Interviewer: The target is a transcriptional family protein from Novosphingobium sp. Rr 2-17, possibly just one domain: MVVPLEVTTLIGRLSARATNEAQSSVISDLGANEVDILAALASRGAPFRAKPSEVAGWSGVTGAAITARVDRLEARGLVERIIDSEDRRIRWISLTSAGIDLLRSQALALTERPLFADIQKLTKKESAALCAILRKLV

The starting design is an 80-residue minibinder: DDEDFIELTEEERAELYKDGNSEIASMLPLLYDDELEKLLKKYEEKVEEAKKQGKEPDDSVLNALKKIRRYREIKKKARQ

Modelled complex:
């Protein structure tokens, strides 16, 4: 009982710290899974696109859940759906210019945040373990 | 704008993504040249500062620097 309460309190403190260090932005309205989709698209390099099945694979969720998340991102103008010019059965999910700009500005600001710097001080083993634990909780 | 962005092979993407620092790997393809050079200098300075203090640089800082340098190399080759 005490350990779960302490963990919950520490997570709350880290969340508040992350929020306080973040600039007010559109990204604050996005869920972690939606941000992960944007980052994964960016990581592919130009033209920053992927098939819905690839996005589902990265996220480990159902196609219906991916559709809803992509709908939200599209409604915000951060991604768009594009029909492949050579095979009209293929639909790409692609970053828009606005999505690229948002990610770039947030990524550059991230490296200036004190919490980011403190996380970089963790050992490789500590970082891997922390990430694995947090993935179980989200 | 678009001219500063390059395509990555699956092998290049996997190389940049392995061994942690996925946020660094994700941001590199989005950076303009001047932003990439500023980031490179920032991480080089972190390493130099640690050495001046007689300390080993943090492993994640060294890993990030290697990824930044590798991406810069990939970008140069793509534009030759």
């Amino acid at each position: 009982m005490v350990v779960p309460l302490e963990v919950t309190t520490l997570i709350g403190r880290l969340s508040a710290r992350a929020t306080n260090e973040a600039q007010s932005s559109v990204i604050s309205d996005l869920g972690a899974n939606e941000v992960d989709i944007l980052a994964a698209l960016a990581s592919r390099g130009a033209p920053f696109r992927a098939k819905p099945s690839e996005v589902a694979g990265w996220s480990g969720v159902t196609g219906a859940a991916i559709t809803a998340r992509v709908d939200r991102l599209e409604a915000r103008g951060l991604v768009e759906r594009i029909i492949d010019s050579e095979d009209r059965r293929i639909r790409w999910i692609s970053l828009t210019s606005a999505g690229i700009d948002l990610l770039r500005s947030q990524a550059l600001a991230l490296t200036e945040r004190p919490l980011f710097a403190d996380i970089q001080k963790l050992t490789k083993k500590e970082s891997a373990a922390l990430c694995a634990i947090l993935r179980k909780l989200v | 704008d678009d001219e500063d962005f390059i395509e990555l092979t699956e092998e290049e993407r996997a190389e940049l993504y392995k061994d942690g620092n996925s946020e660094i790997a994700s941001m590199l393809p989005l950076l303009y040249d001047d932003e990439l050079e500023k980031l490179l200098k920032k991480y080089e300075e972190k390493v130099e500062e640690a050495k001046k203090q007689g300390k080993e640089p943090d492993d994640s800082v060294l890993n990030a620097l290697k990824k930044i340098r590798r991406y810069r190399e990939i970008k140069k080759k793509a534009r030759q």

Where do they meet?

Designer: The site includes the target's helical residues A39 to R44, its G45 to F48 loop, and a helical surface from I100 to K121. All structures and binding outcomes here are computed, not measured. Each trial mutates the template, meaning the best binder so far.

Interviewer: What does K42Y, in the binder's third helix, do?

Designer: It is predicted to weaken binding. K42 hydrogen-bonds to target T111 and forms a salt bridge with E112. Tyrosine lacks the charge for that bridge, and the variant has no reliable docking arrangement.

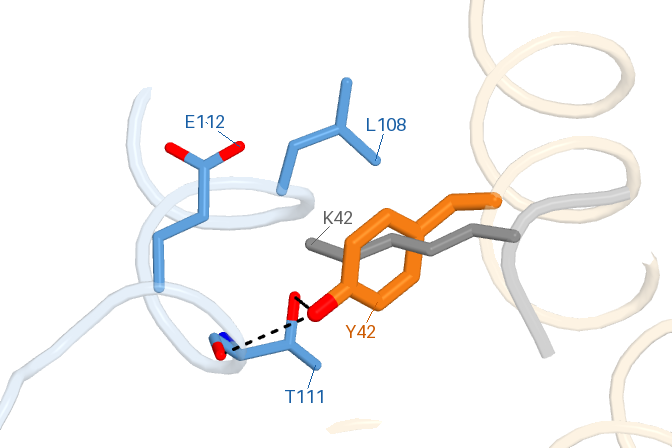
K42Y near target T111 and E112, with old side chains gray, new ones orange and target residues blue. In every panel, a dashed line is a polar contact in that particular model; a bond that most other predictions lack is treated as absent in the text.

Interviewer: And E35D, in the same helix?

Designer: Computed binding goes up, making this the template. The shorter aspartate keeps glutamate's salt bridge to target R104 and its contact with L108, while binder L31 gains packing against R104. Shortening the acid may let this region sit more snugly.

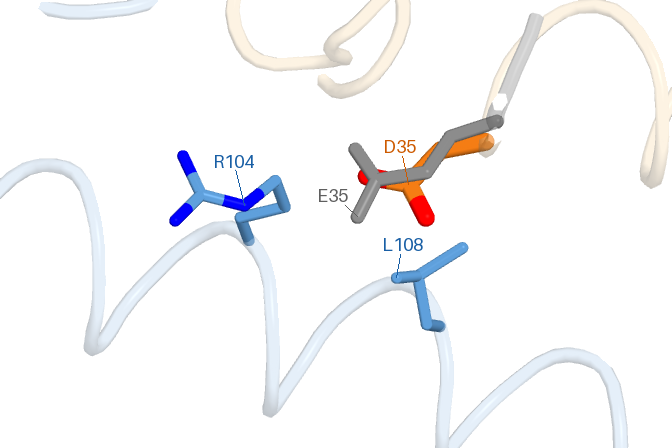
E35D beside target R104 and L108.

Interviewer: What about L30F/L31I/Y32K, where helix 2 runs into a loop?

Designer: It is predicted to bind far worse, with no dependable placement. In the template, all three touch target R104, and L30 also nestles among A42, F48, I100 and L103. Phenylalanine may overfill that pocket, but the mutations cannot be separated.

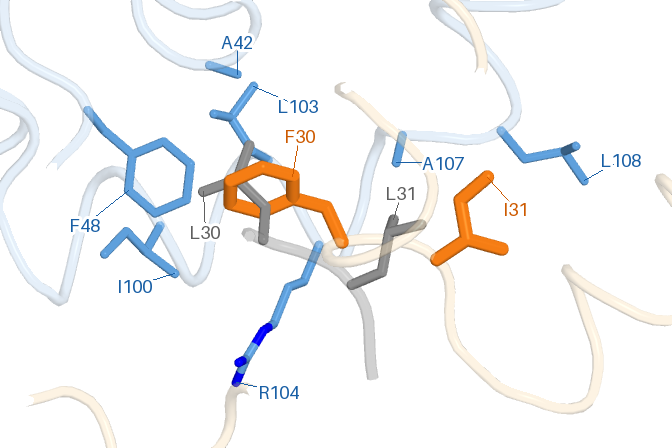
L30F/L31I with target A42, F48, I100 and R104.

Interviewer: How does L31W/L39I fare?

Designer: The modelled interaction gets much weaker. Binder L31 rests against target R104 and L108, while L39, in helix 3, only grazes T111. Tryptophan's bulk could be the problem, though no clear complex emerges to confirm it.

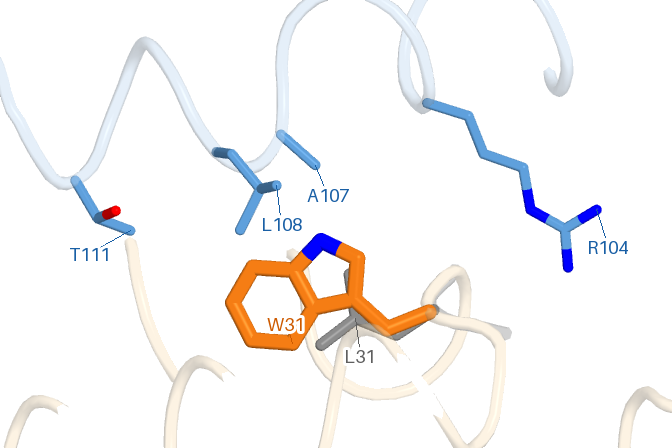
L31W near target R104, L108 and T111.

Interviewer: Next is R13Y/I24A/L30I, across the first two helices.

Designer: That comes out behind in the prediction. Y13 removes a positive charge near target R44 and packs against S43 and R44, A24 contacts F116, and I30 keeps leucine's pocket neighbours. However, binder M27 loses target L108 and T111, and L31 loses R104. No single cause stands out.

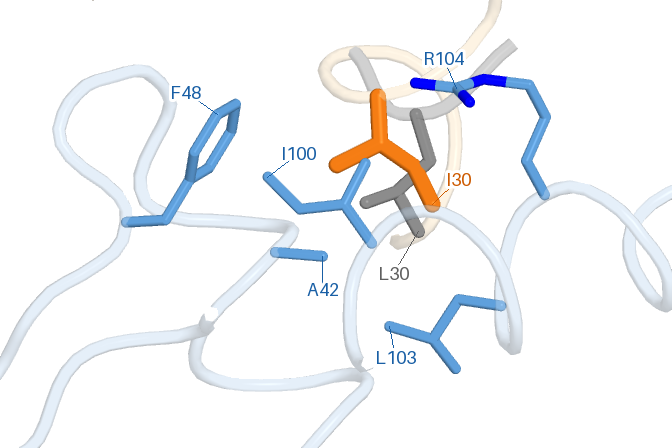
L30I among target A42, F48, I100, L103 and R104.

Interviewer: And I6L/R13E/S60T?

Designer: Computed binding drops sharply, and the binder's position becomes uncertain. In the template, loop residue I6 bonds backbone to backbone with target A46, and S60 in helix 4 hydrogen-bonds to Q120's backbone. Glutamate at 13 looks complementary to target R44, but any benefit is hidden in this combination.

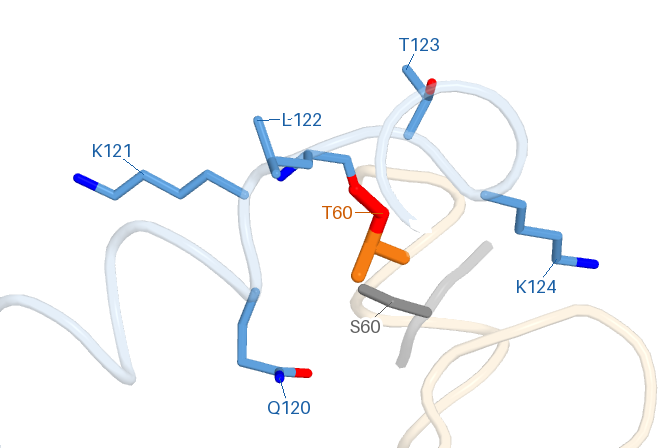
S60T near target Q120 and K121.

Interviewer: What happens with E7K/D35N?

Designer: The pair is predicted to weaken binding greatly, leaving no trustworthy complex. E7, in the binder's opening loop, merely brushes target A46. Asparagine at 35 removes the charge paired with target R104, a plausible cost, though lysine may contribute.

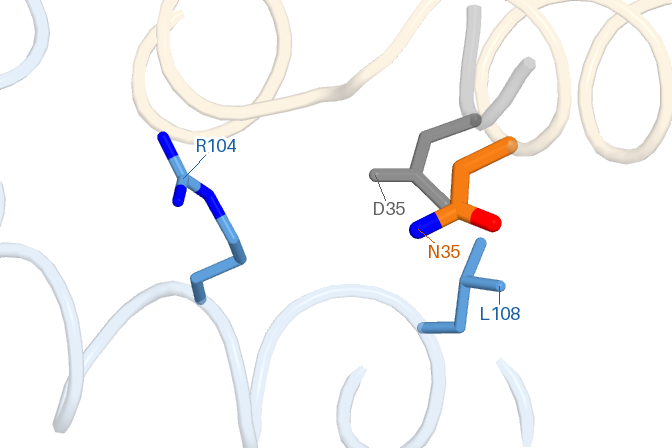
D35N beside target R104 and L108.

Interviewer: How about the two loop mutations F5W/L31I?

Designer: They fall far behind in the prediction. Binder F5 lies against target F48 and I100, and L31 against R104 and L108. A larger ring or earlier branching could spoil either fit, but without a reliable arrangement neither can be singled out.

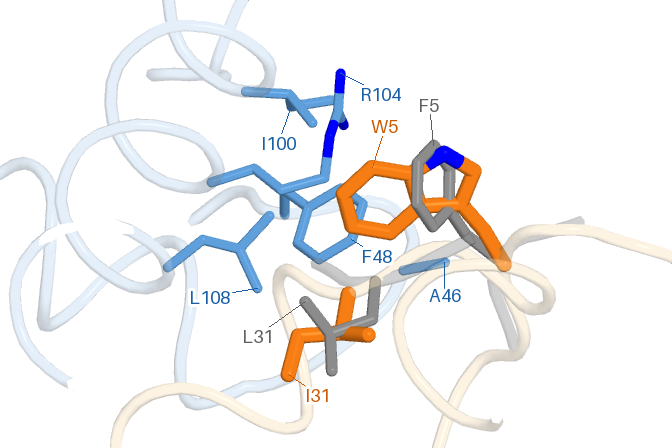
F5W/L31I laid onto the earlier design's pose, near target F48, I100, R104 and L108.

Interviewer: And E7P/P29L/Y43F?

Designer: The modelled interaction is much weaker, and docking is unresolved. Binder P29, in helix 2, sits against target G45, and Y43, in helix 3, hydrogen-bonds to Q120. Phenylalanine lacks that hydroxyl, and adding one proline while removing another could reshape the backbone.

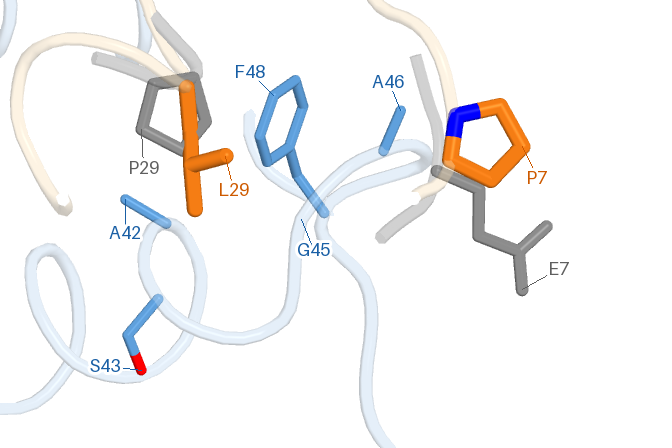
P29L/E7P near target S43, G45 and A46.

Interviewer: What does I6P/D35E give?

Designer: Predicted binding is far worse, with no settled placement. D35E simply restores the starting residue, which bridged to target R104, so suspicion falls on proline. It constrains the backbone and lacks an amide hydrogen, which could disrupt binder position 6's pairing with target A46.

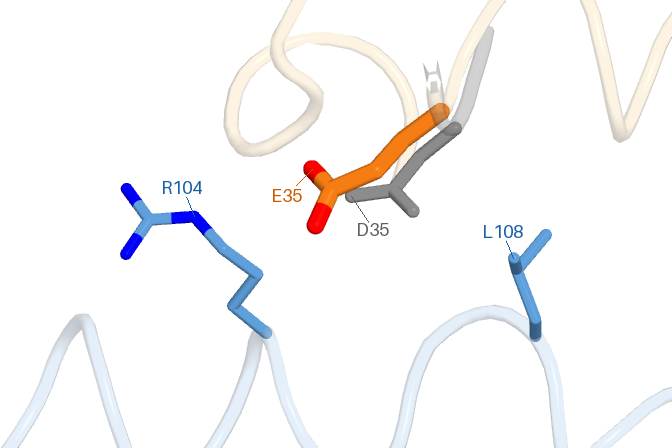
D35E beside target R104 and L108.

Interviewer: What about E7R/K46R, in the opening loop and helix 3?

Designer: This is predicted to strengthen binding and becomes the template. Where E7 hardly made contact, R7 packs along target R44, A46 and P47 and hydrogen-bonds to G45's backbone, despite the like charge of R44. Binder R46 turns lysine's glancing contact with target Q120 into a hydrogen bond, and L8 gains backbone bonding to R44. Arginine's reach and hydrogen-bond donors may help at either site, even as binder D35 loses its salt bridge.

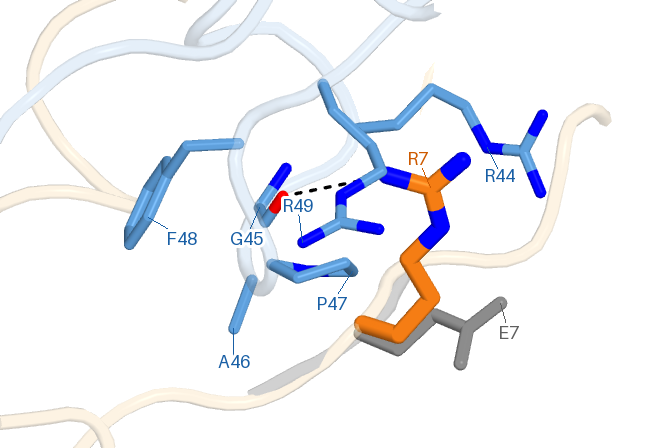
E7R beside target R44, G45, A46 and P47.

Interviewer: And L30I/Y32K/A64L?

Designer: It comes out ahead in the prediction, so all three mutations carry forward. I30 keeps leucine's pocket contacts and adds target I100. K32 packs against target R104, as tyrosine did, despite their shared charge, and L64 in helix 4 just reaches Q120. Binder F5 regains target I100, while R7 lets go of R44 and G45. Better nonpolar packing may explain the gain, but L30I and Y32K each appeared in a losing combination, so context seems to matter.

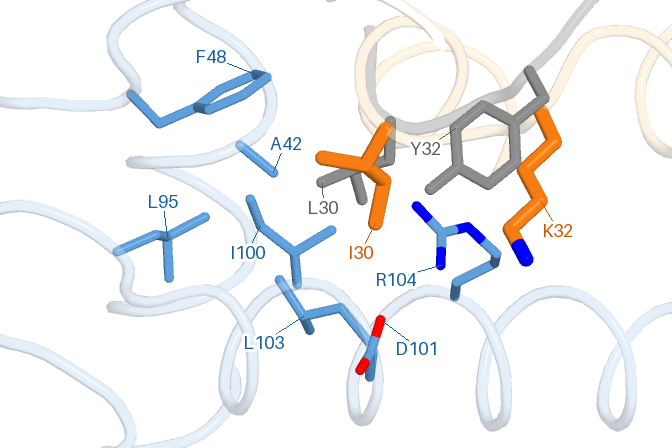
L30I/Y32K with target F48, I100, L103 and R104.

Interviewer: How does F5L/R46A compare?

Designer: Computed binding goes down steeply. L5 keeps target F48 but loses I100, and alanine at binder position 46 gives up hydrogen bonds to target Q120 and A117's backbone. Both replacements seem too small to preserve the old contacts.

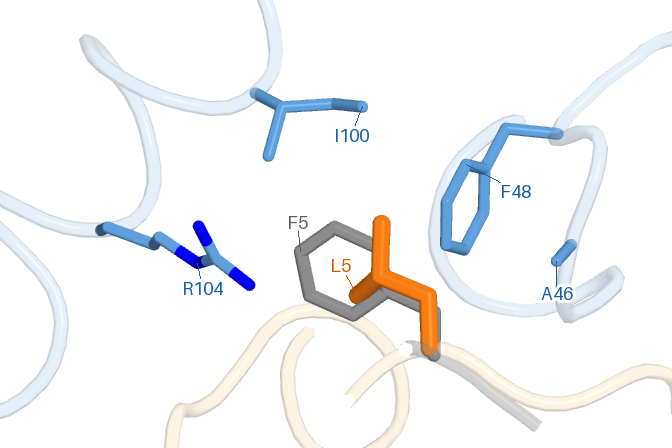
F5L near target F48 and I100.

Interviewer: And E3D, near the binder's N-terminus?

Designer: Predicted binding is essentially unchanged. Neither acid makes lasting contact with the target, so length probably matters little here. The template keeps E3.

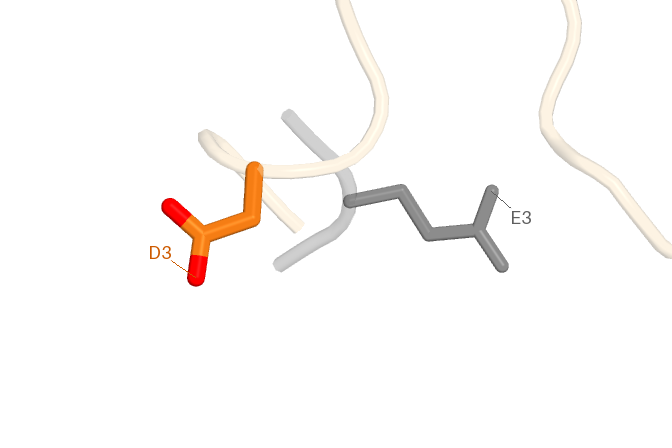
E3D with the old binder laid onto the new pose, and no target residue close enough to draw.

Interviewer: What comes of F5A/I24R?

Designer: It is predicted to bind much worse. A5 still touches target F48 but misses I100. R24 keeps F116 and trades L110 for Q120, putting a charge where isoleucine met a nonpolar patch. Binder K42 also loses its hydrogen bond to target T111. Either mutation could be responsible.

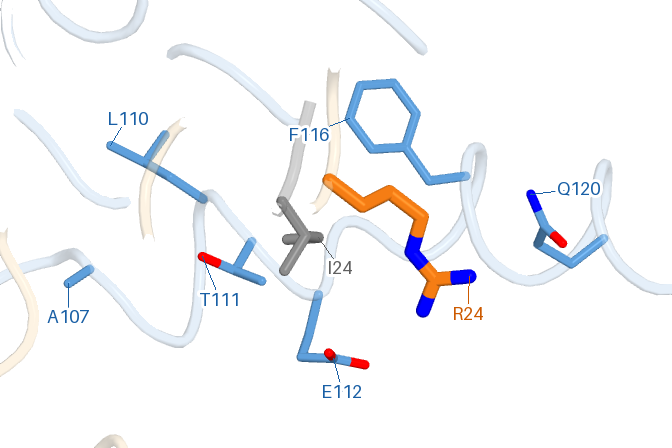
I24R near target L110, F116 and Q120.

Interviewer: What about R7I alone?

Designer: The modelled interaction gets weaker. I7 packs against target A46, which R7 only skims in this template, but binder Y17 loses its hydrogen bond to target S43, and M27 and L39 lose packing. The cost may come from a shift across the interface.

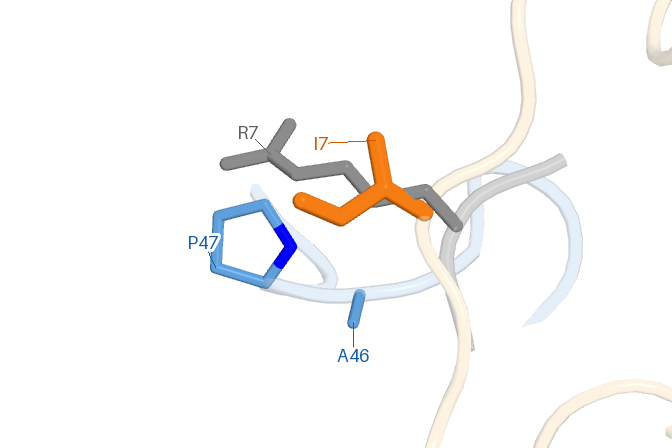
R7I beside target A46 and P47.

Interviewer: And Y17V/K42N, in helices 1 and 3?

Designer: Computed binding goes down. Valine loses tyrosine's packing and hydrogen bond with target S43. Asparagine loses lysine's hydrogen bond to target T111 and salt bridge to E112, which it scarcely reaches. Both shorter residues appear to release useful anchors.

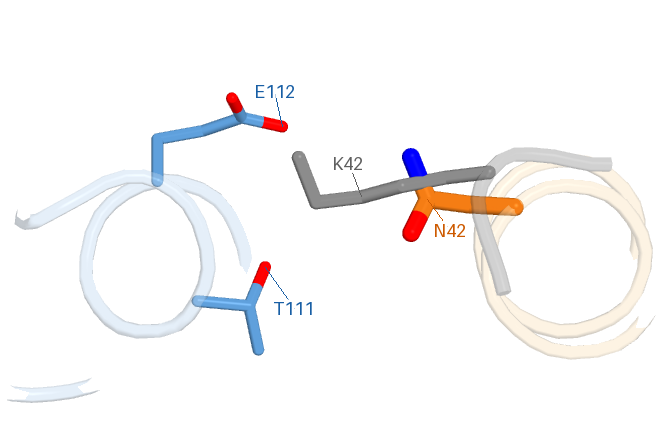
K42N near target T111 and E112.

Interviewer: What does I30R do?

Designer: It is predicted to weaken binding severely, with no credible docking. Isoleucine fills the largely nonpolar pocket of target A42, F48, I100 and L103. Arginine would presumably bury a long, charged group there, next to the target's positive R104.

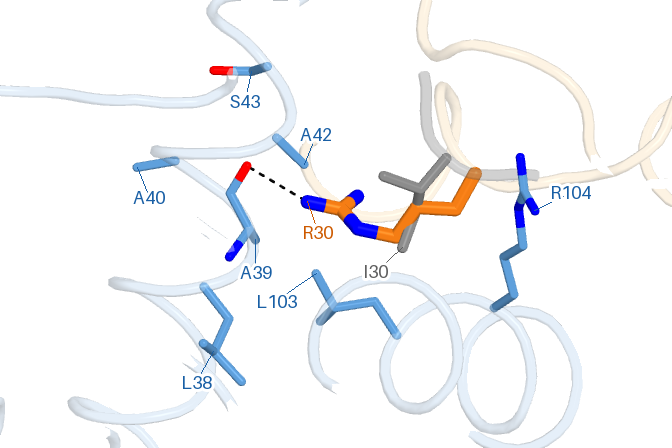
I30R among target A42, L103 and R104.

Interviewer: And I6L by itself?

Designer: It comes out far behind in the prediction. The backbone bond to target A46 survives, and although binder M27 loses target A39, S26 gains it. These contacts do not explain so large a drop. Isoleucine's branching may help shape the loop.

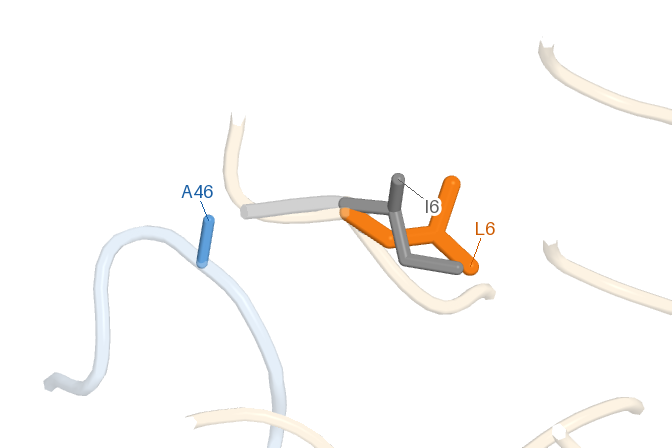
I6L beside target A46.

Interviewer: Which design is best overall?

Designer: The one carrying E7R/L30I/Y32K/E35D/K46R/A64L, which has a confidently modelled interface and is predicted to bind far better than the start: DDEDFIRLTEEERAELYKDGNSEIASMLPILKDDDLEKLLKKYEERVEEAKKQGKEPDDSVLNLLKKIRRYREIKKKARQ

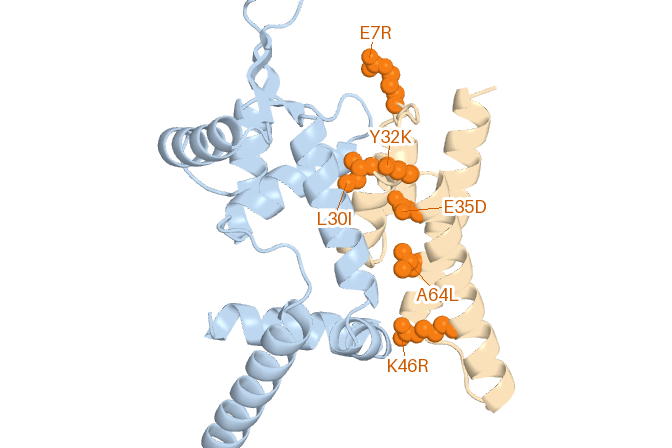
The final complex, with the target pale blue, the binder pale orange and side chains that differ from the start as orange spheres.

Interviewer: So what does this target want from a binder?

Designer: The predictions favor a medium-sized aliphatic residue at binder position 30, in the pocket of target A42, F48, I100 and L103. Along the target's loop, they favor F5 spanning F48 and I100, isoleucine at 6 pairing with A46, and arginine at 7. Nonpolar binder I24 covers target L110 and F116, and the shorter acid is preferred at 35, beside R104 and L108.

Polar anchors complete the interface: binder Y17 to target S43, K42 to T111 and E112, and Y43, R46 and S60 to Q120. Apart from K42, these were changed only in combinations, so their individual value is less certain.

The predictions argue against arginine at 30, leucine or proline at 6, isoleucine at 7 and removing the charge at 42. More tentatively, they discourage resizing F5, replacing L31 or shortening the polar anchors.